# Editing a nanobody against N-(5'-phosphoribosyl)anthranilate isomerase

The target, from Alicyclobacillus: MSDRPFVKICGLLPGDDLAFTKDSWITHVGFVMVPSSRRFVTPRAVLGMVEQVRDQVQTVGVFSNADLESVQEAVRIAHLDVAQLHGSESVELCGSLQDAGCKVWKAIPVPLRNPDLKSILQACARYMPVVDAILLDAKPPKDAGGGVTGGHGVAFDWTILSDICTALGGFPLWVAGGIAPENVHTLFRTCKPYGIDLSSGVETDGRKDAKRIAQLIKAVASIEYAE

The starting nanobody: QVQLQESGGGLVQPGGSLRLSCAASGRDSDNESMGWFRQAPGKGREFVASIFPELGFEDYTDSVKGRFTISRDNAKNTMYLQMNNLKPEDTATYYCARTEGSTWHSPHSFKAHWGQGTQVTVSS

Co-folded model of the target and the binder:
């Protein structure tokens, strides 16, 4: 029984130092399988990393608008635990993956400015019955039709999170986008999400940085989670 | 554990109306949203409507806007779907769904609860 949040480090690349996965505060790692992403990796390219860490953490593949068969094949080849869907995937596709035994997370984009609580909750409600978690991610401010989602390093306005957490009634909610060791205390003062997802906030020069990850671990360990 | 029971389906002519009910029973009272989904033969489950009753937020798939109305009777822990001006393409098995609340203290699977479904058939 966990009395603390889940913590995911996403966007791992071949050659990254994986020692951090042995720390009990880290619960998940992610691999971006979106061809347009600068962090793109193939299932075959990450299999060795997955095999190295899967005794310590859960492994997450990140997809955007891949079809059902492509997601299933990637999960099988790379031995992934979770498919995280970041595009406009249908409720039908999410349900089909879940029925086939895959854990499914659905990302819901949150605008950086003036997020609309009603619109966000409506999107969540469409997916909640057919996914295992909702992941809120900051929407890039100038994504003019590019295929890249998430990972831009800027947090959305977290003042809305308390209302979202309350409305979802304890449904597994992950928060992503712009989280870093320096702001994670502020996030948890706002809401106690099921989990947090970090990518650029623990990088230096576009690669995961062991010192930044150690700073994150210290920060989350120092937060008081008591109610 | 939550159990969901749908009722109110049937055979109706185009342009007709039906009212579906989803009665919830069991222990869970923490769920803040409920929804209706449907599945036509040979297709996957499609979102129809959802409600956050304490916030007054409703949502509908485009094809049913203006024709379907979701509501909840909090005293009876029952959700309704009023379906007006029914069309042949509305023919499907309709399921209600409700999500079970989860916290860090409940680390096991979080699962949606589904009813057994009620058939709606719209044909002349």
């Amino acid at each position: 029984m966990s009395d603390r949040p889940f913590v995911k480090i996403c966007g791992l690349l071949p050659g990254d130092d994986l020692a951090f996965t042995k720390d009990s505060w880290i619960t998940h790692v992610g691999f971006v399988m979106v061809p347009s992403s600068r962090r793109f990796v193939t299932p075959r390219a990450v299999l060795g990393m997955v095999e190295q860490v899967r005794d310590q953490v859960q492994t997450v593949g990140v997809f955007s608008n891949a079809d059902l068969e492509s997601v299933q094949e990637a999960v099988r080849i790379a031995h992934l635990d979770v498919a995280q869907l970041h595009g406009s995937e249908s409720v039908e596709l999410c349900g089909s993956l879940q029925d086939a035994g895959c854990k499914v997370w659905k990302a819901i984009p949150v605008p950086l400015r003036n997020p609309d609580l009603k619109s966000i909750l409506q999107a969540c409600a469409r997916y909640m019955p057919v996914v295992d978690a909702i992941l809120l991610d900051a929407k890039p401010p100038k994504d003019a039709g590019g295929g890249v989602t998430g990972g831009h390093g800027v947090a959305f306005d977290w003042t809305i999170l308390s209302d979202i957490c309350t409305a979802l009634g304890g449904f597994p909610l992950w928060v992503a986008g712009g989280i870093a060791p320096e702001n994670v205390h502020t996030l948890f003062r706002t809401c106690k999400p099921y989990g947090i997802d970090l990518s650029s906030g623990v990088e230096t020069d576009g690669r995961k940085d062991a010192k930044r990850i150690a700073q994150l671990i210290k920060a989350v360990a120092s937060i008081e989670y008591a109610e | 554990q939550v159990q969901l029971q749908e009722s109110g389906g049937g055979l109706v002519q185009p342009g007709g109306s039906l009212r579906l009910s989803c009665a919830a029973s069991g222990r869970d009272s923490d769920n803040e949203s409920m929804g209706w989904f449907r599945q036509a033969p040979g297709k996957g489950r499609e979102f129809v409507a959802s409600i956050f009753p304490e916030l007054g937020f409703e949502d509908y798939t485009d094809s049913v806007k203006g024709r379907f109305t979701i509501s909840r009777d909090n005293a009876k822990n029952t959700m309704y779907l009023q379906m007006n001006n029914l069309k042949p393409e509305d023919t499907a098995t309709y399921y209600c769904a409700r999500t079970e609340g989860s916290t860090w203290h409940s680390p096991h699977s979080f699962k949606a609860h589904w009813g057994q479904g009620t058939q709606v058939t719209v044909s002349s």

The site centres on the target's helix around L121, A125 and R126 and the P129 loop after it. Alongside lie the A167–P172 stretch, the N-terminus, and a loop carrying P193 and Y194. Numbering runs sequentially along each chain, without an antibody scheme.

All structures and effects on binding here are computed, not measured. Every edit is to the nanobody, and each mutant is compared with the working design, the best so far.

## The CDR loops and the rim of the site

Q: Up, down or flat: what do T99E and A112L do to binding?

A: Sharply down, by prediction, and the mutant finds no reliable pose. In CDR3, T99 lies against target M128, P129 and F171, and A112 against P129. A charge may be unwelcome on this nonpolar patch, or leucine may crowd the proline.

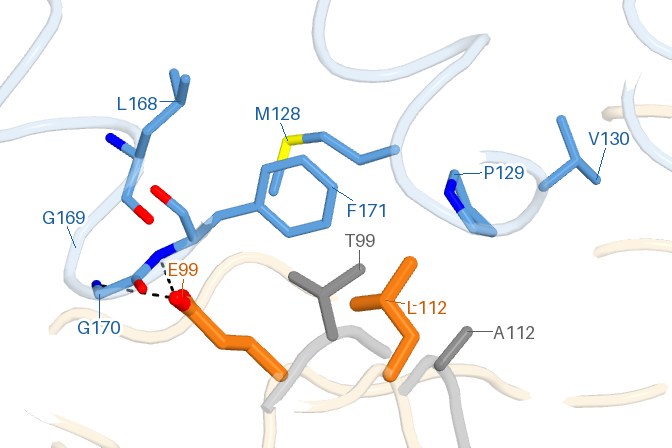
T99E and A112L near target M128, P129 and F171, with old side chains gray, new ones orange and target residues blue. The close-ups each come from a single predicted structure, whose polar contacts are dashed; the text counts only contacts that most of the models share.

Q: Is the D30E, L55A mutant likely to gain or lose affinity?

A: It is predicted to lose a great deal, with no dependable placement. D30 in CDR1 has no steady contact, and L55 in CDR2 only grazes target L121 and A167. Such sparse contacts don't explain the drop.

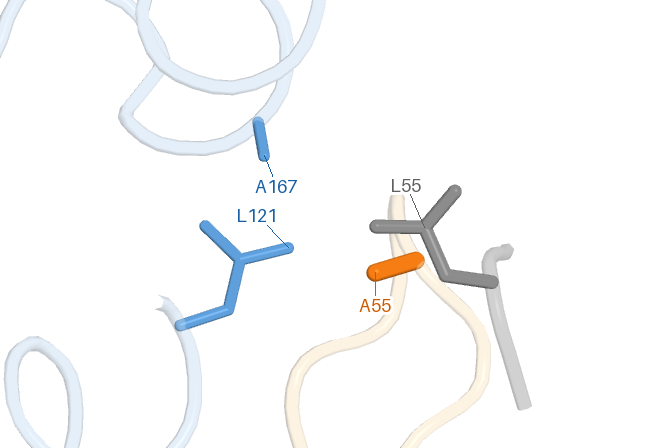
L55A beside target L121 and A167.

Q: Is binding impaired by S102Y and W104R?

A: Not at all; it is predicted to be greatly enhanced, and this becomes the working design. In CDR3, S102 has a backbone hydrogen bond to target G170, whereas Y102 just brushes G169 and G170. W104 spreads over the target's N-terminus and Y194 loop, hydrogen-bonding to the P193 and Y194 backbone. R104 instead forms a salt bridge with target D3 and bonds to the K192 and P193 backbone. Arginine plausibly suits this acidic, carbonyl-rich corner, though the two edits can't be separated.

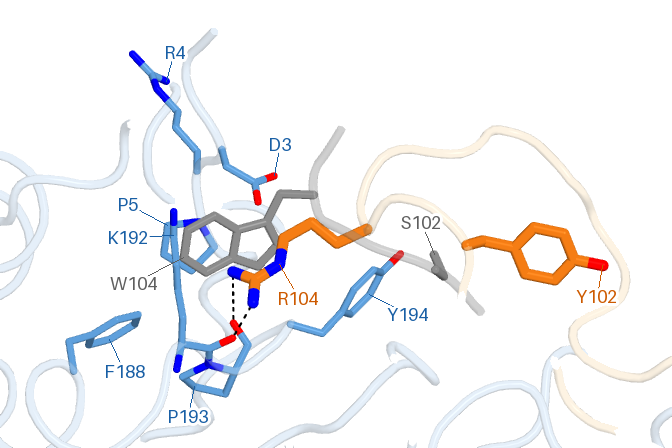
W104R and S102Y, with target D3, K192, P193 and Y194.

## CDR2 on the helix, and the CDR3 contacts

Q: What is the verdict on F52P and T99M: help, hindrance or neither?

A: A major hindrance, as modelled, leaving no trustworthy pose. F52 in CDR2 covers target L121, A125 and A167, and proline could both remove that cover and distort the loop. Methionine may also be too long for T99's place against target M128, P129 and F171.

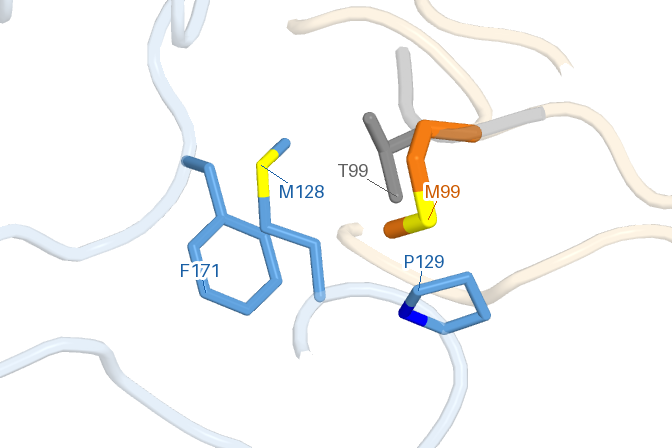
T99M beside target M128, P129 and F171.

Q: Would swapping in F52L and F57I be an upgrade?

A: No, the prediction is a wash, so the working design stays. L52 keeps target L121 and A125 but loses A167. Also in CDR2, F57 touches target L117, K118 and L121, while I57 trades L117 for Q122. Elsewhere, binder N31 reaches target G169 and binder S33 reaches M128. The helix seems to accept aliphatic side chains in place of rings.

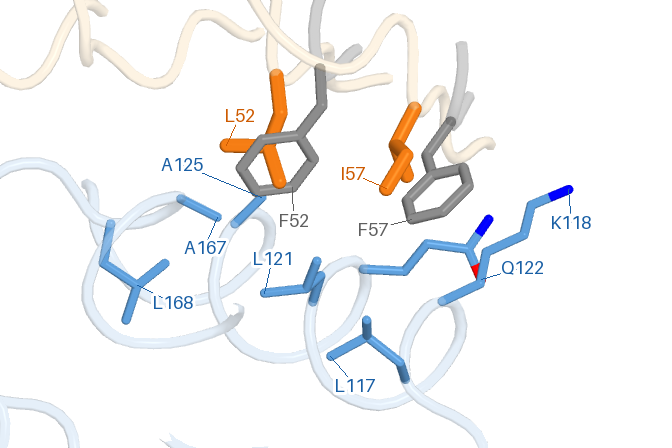
F52L and F57I along target K118, L121, Q122 and A125.

Q: Would F57I with R104F make the binder better?

A: Probably not; it is computed to be worse. I57 retains only target K118. F104 rests on target K192, P193 and Y194, but cannot make arginine's salt bridge or side-chain hydrogen bonds. Since F57I was tolerated alongside F52L, suspicion leans toward R104F.

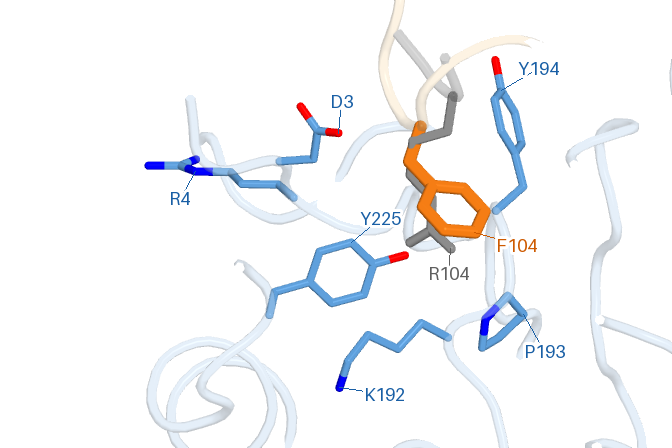
R104F near target D3, K192, P193 and Y194.

Q: Do S50Q and S109T send binding up, down or nowhere?

A: Far down, in the prediction, with no convincing pose. S50 in CDR2 lightly touches target A125, and S109 in CDR3 has no lasting contact. Glutamine may not fit so close to the helix.

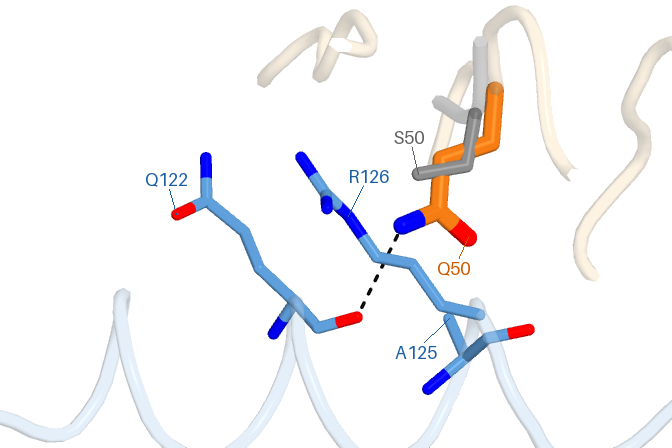
S50Q facing target Q122, A125 and R126.

Q: Should F57Q and K111Y gain or lose affinity?

A: A heavy loss is expected, and the placement becomes uncertain. Polar glutamine is probably a poor substitute for F57 against target L117, K118 and L121. K111 in CDR3 makes no steady contact, but its replacement could also contribute.

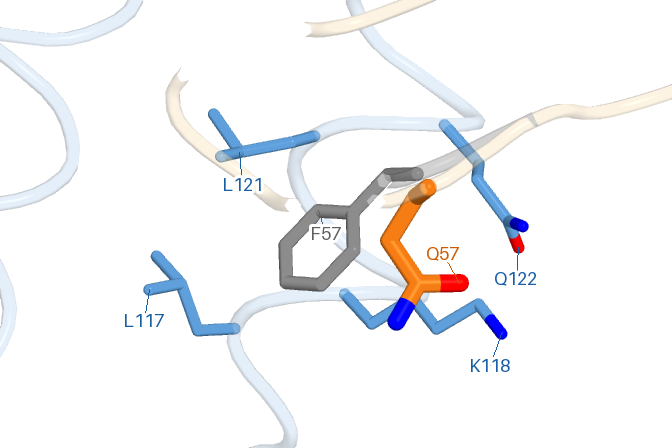
F57Q laid onto the earlier design's pose, near target L117, K118, L121 and Q122.

Q: Do F52L and T99W impair binding?

A: Yes, severely, by prediction. Of F52's partners, L52 keeps only target A125, while W99 keeps target M128 and P129 but loses F171. Binder L55 gains packing on target L121 and A167, and binder D59 on R126. However, binder A97 leaves target P129 and R104 loses its salt bridge. F52L was tolerated earlier, so tryptophan's bulk is the likelier cause.

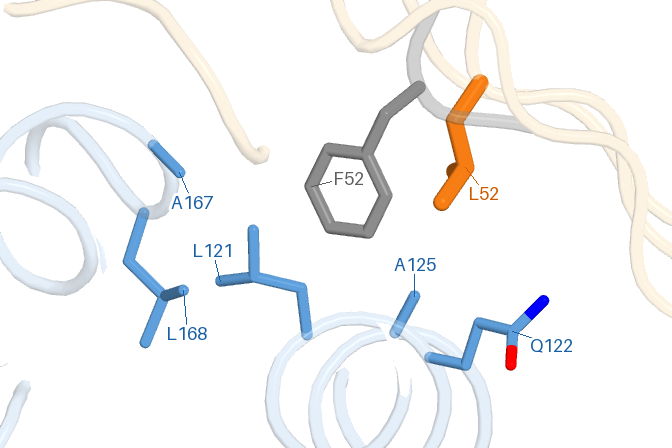
F52L with target L121, A125, A167 and L168.

Q: Are S50T and K111T a help, a hindrance or neither?

A: A large predicted hindrance, with no settled pose. S50 only skims target A125 and K111 has no steady partner, so contacts explain little. Both positions have now fared badly in two mutants, hinting at tight space or a role in loop shape.

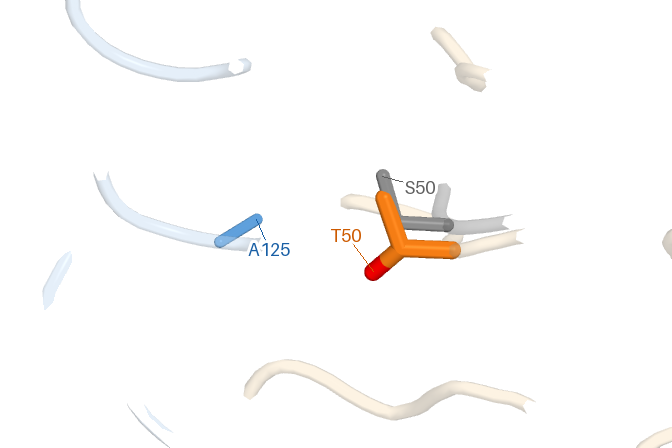
S50T next to target A125.

## The helix and the glycine loop

Q: Suppose E32I and F57L go in. Is that an upgrade?

A: Yes, a clear predicted upgrade, and this becomes the working design. E32 in CDR1 has no steady contact, whereas I32 nestles against target L168 and G169. L57 holds target K118 and L121 and exchanges L117 for Q122, while binder F52 lets go of A167. The added nonpolar contact at 32 is a plausible source of the gain, though neither edit is tested alone.

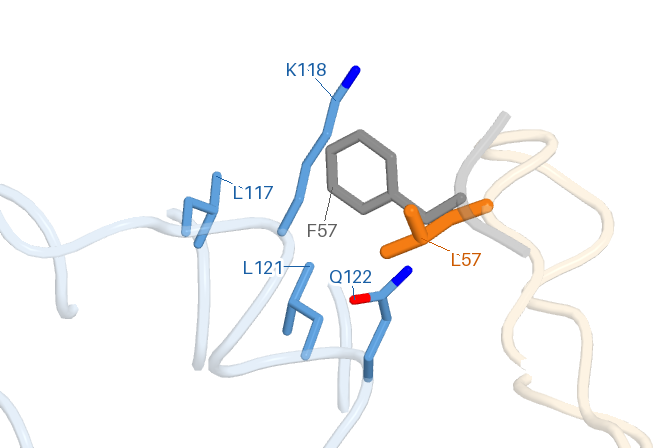
F57L against target K118, L121 and Q122.

Q: Would E54S and T99V improve the binder?

A: Probably not; predicted binding is about unchanged, and neither edit is kept. Position 54 in CDR2 has no steady contact either way. T99 now touches target M128 and F171; V99 keeps both and adds P129, while binder I32 also reaches F171. Valine is close to threonine in shape, suggesting that size matters here more than the hydroxyl.

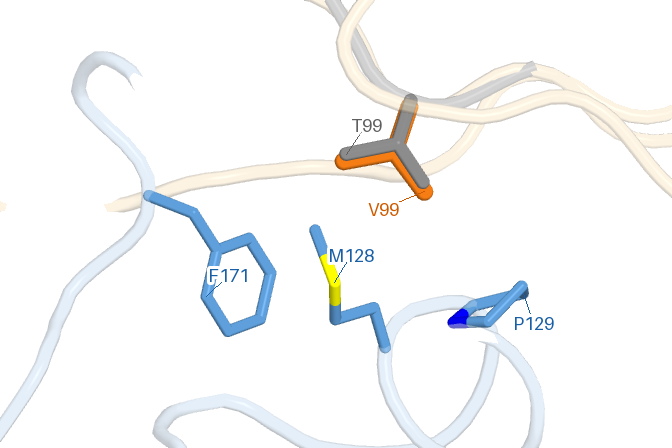
T99V among target M128, P129 and F171.

## CDR3 and the N-terminal corner

Q: Up, down or flat for I32F with R104V?

A: Steeply down, as computed, and the nanobody docks differently. F32 loses isoleucine's hold on target L168 and G169. In the working design, R104 now hydrogen-bonds to the backbone of target D3, R4 and Y194 and leans on Y194. V104 ends up on the target helix instead, at Q122, A125 and R126. Either edit could have dislodged the pose.

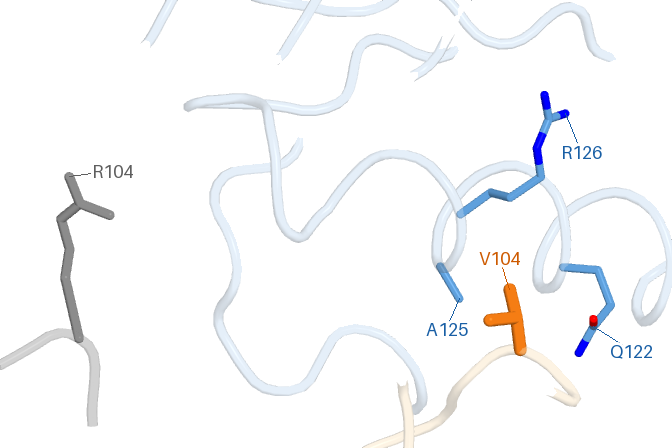
R104V near target Q122, A125 and R126, with the old binder laid onto the new pose.

Q: Is affinity likely to rise or fall with F52R and F110W?

A: It is predicted to fall. R52 gives up packing on target L121, A125 and L168 for a hydrogen bond to the A167 backbone, probably a poor trade on a hydrophobic surface. In CDR3, F110 touches target F171, whereas W110 shifts to P172 and Y194. Binder I32 also loses target G169, and L57 loses Q122.

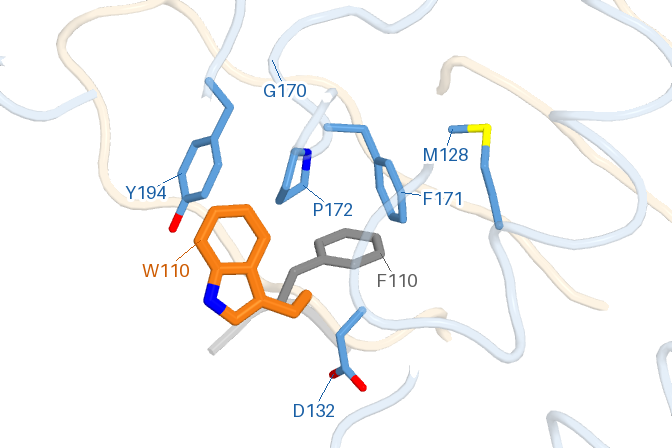
F110W near target F171, P172 and Y194.

Q: Is binding impaired by Y102W and R104K?

A: No, it is predicted to be roughly preserved, and the working design stays. By now Y102 has a backbone hydrogen bond to target G169 and lies on G170 and P172; W102 touches target M1 instead. K104 keeps none of arginine's steady contacts. The contacts don't explain why so little changes, though the retained positive charge may help.

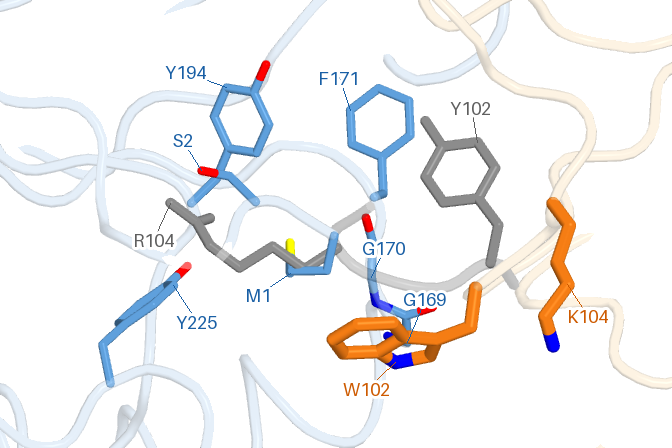
Y102W and R104K, with target M1, G169, G170 and Y194.

## The whole interface

The best design carries E32I, F57L, S102Y and W104R. It is predicted to bind far better than the start, with a confidently modelled interface.

Its sequence: QVQLQESGGGLVQPGGSLRLSCAASGRDSDNISMGWFRQAPGKGREFVASIFPELGLEDYTDSVKGRFTISRDNAKNTMYLQMNNLKPEDTATYYCARTEGYTRHSPHSFKAHWGQGTQVTVSS

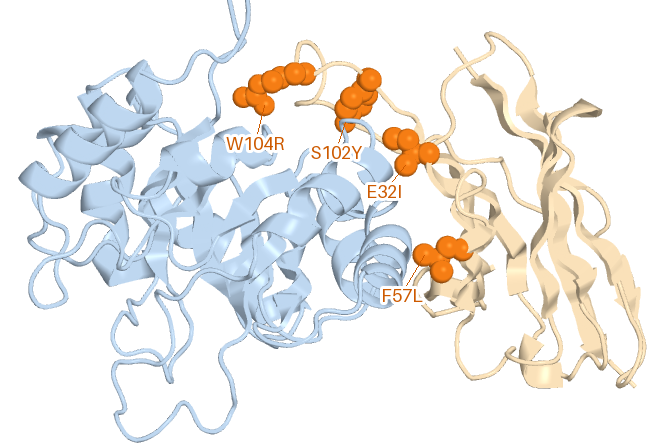
The final complex, target pale blue and binder pale orange, with side chains that differ from the start as orange spheres.

## What this target wants

The predictions favor nonpolar side chains on the target's L121 helix, phenylalanine or leucine at binder positions 52 and 57, plus isoleucine at 32 against target L168 and G169. They favor a small branched residue, threonine or valine, at 99. In the N-terminal corner they favor a positive residue at 104, with an aromatic at 102.

The best design also keeps contacts never tested alone. Binder F37, A97, A112 and W114 surround target P129, and F110 meets F171. Binder D59 forms a salt bridge with target R126, while binder G44, E58 and Y60 make backbone hydrogen bonds to target E92, Q122 and R126 respectively.

Because edits came in pairs, the warnings are inferences. The predictions disfavor bulk or charge at 99, proline or arginine at 52, glutamine at 57, and phenylalanine or valine at 104. They also argue against enlarging S50, or assuming that a residue with few contacts, such as L55 or K111, is free to change.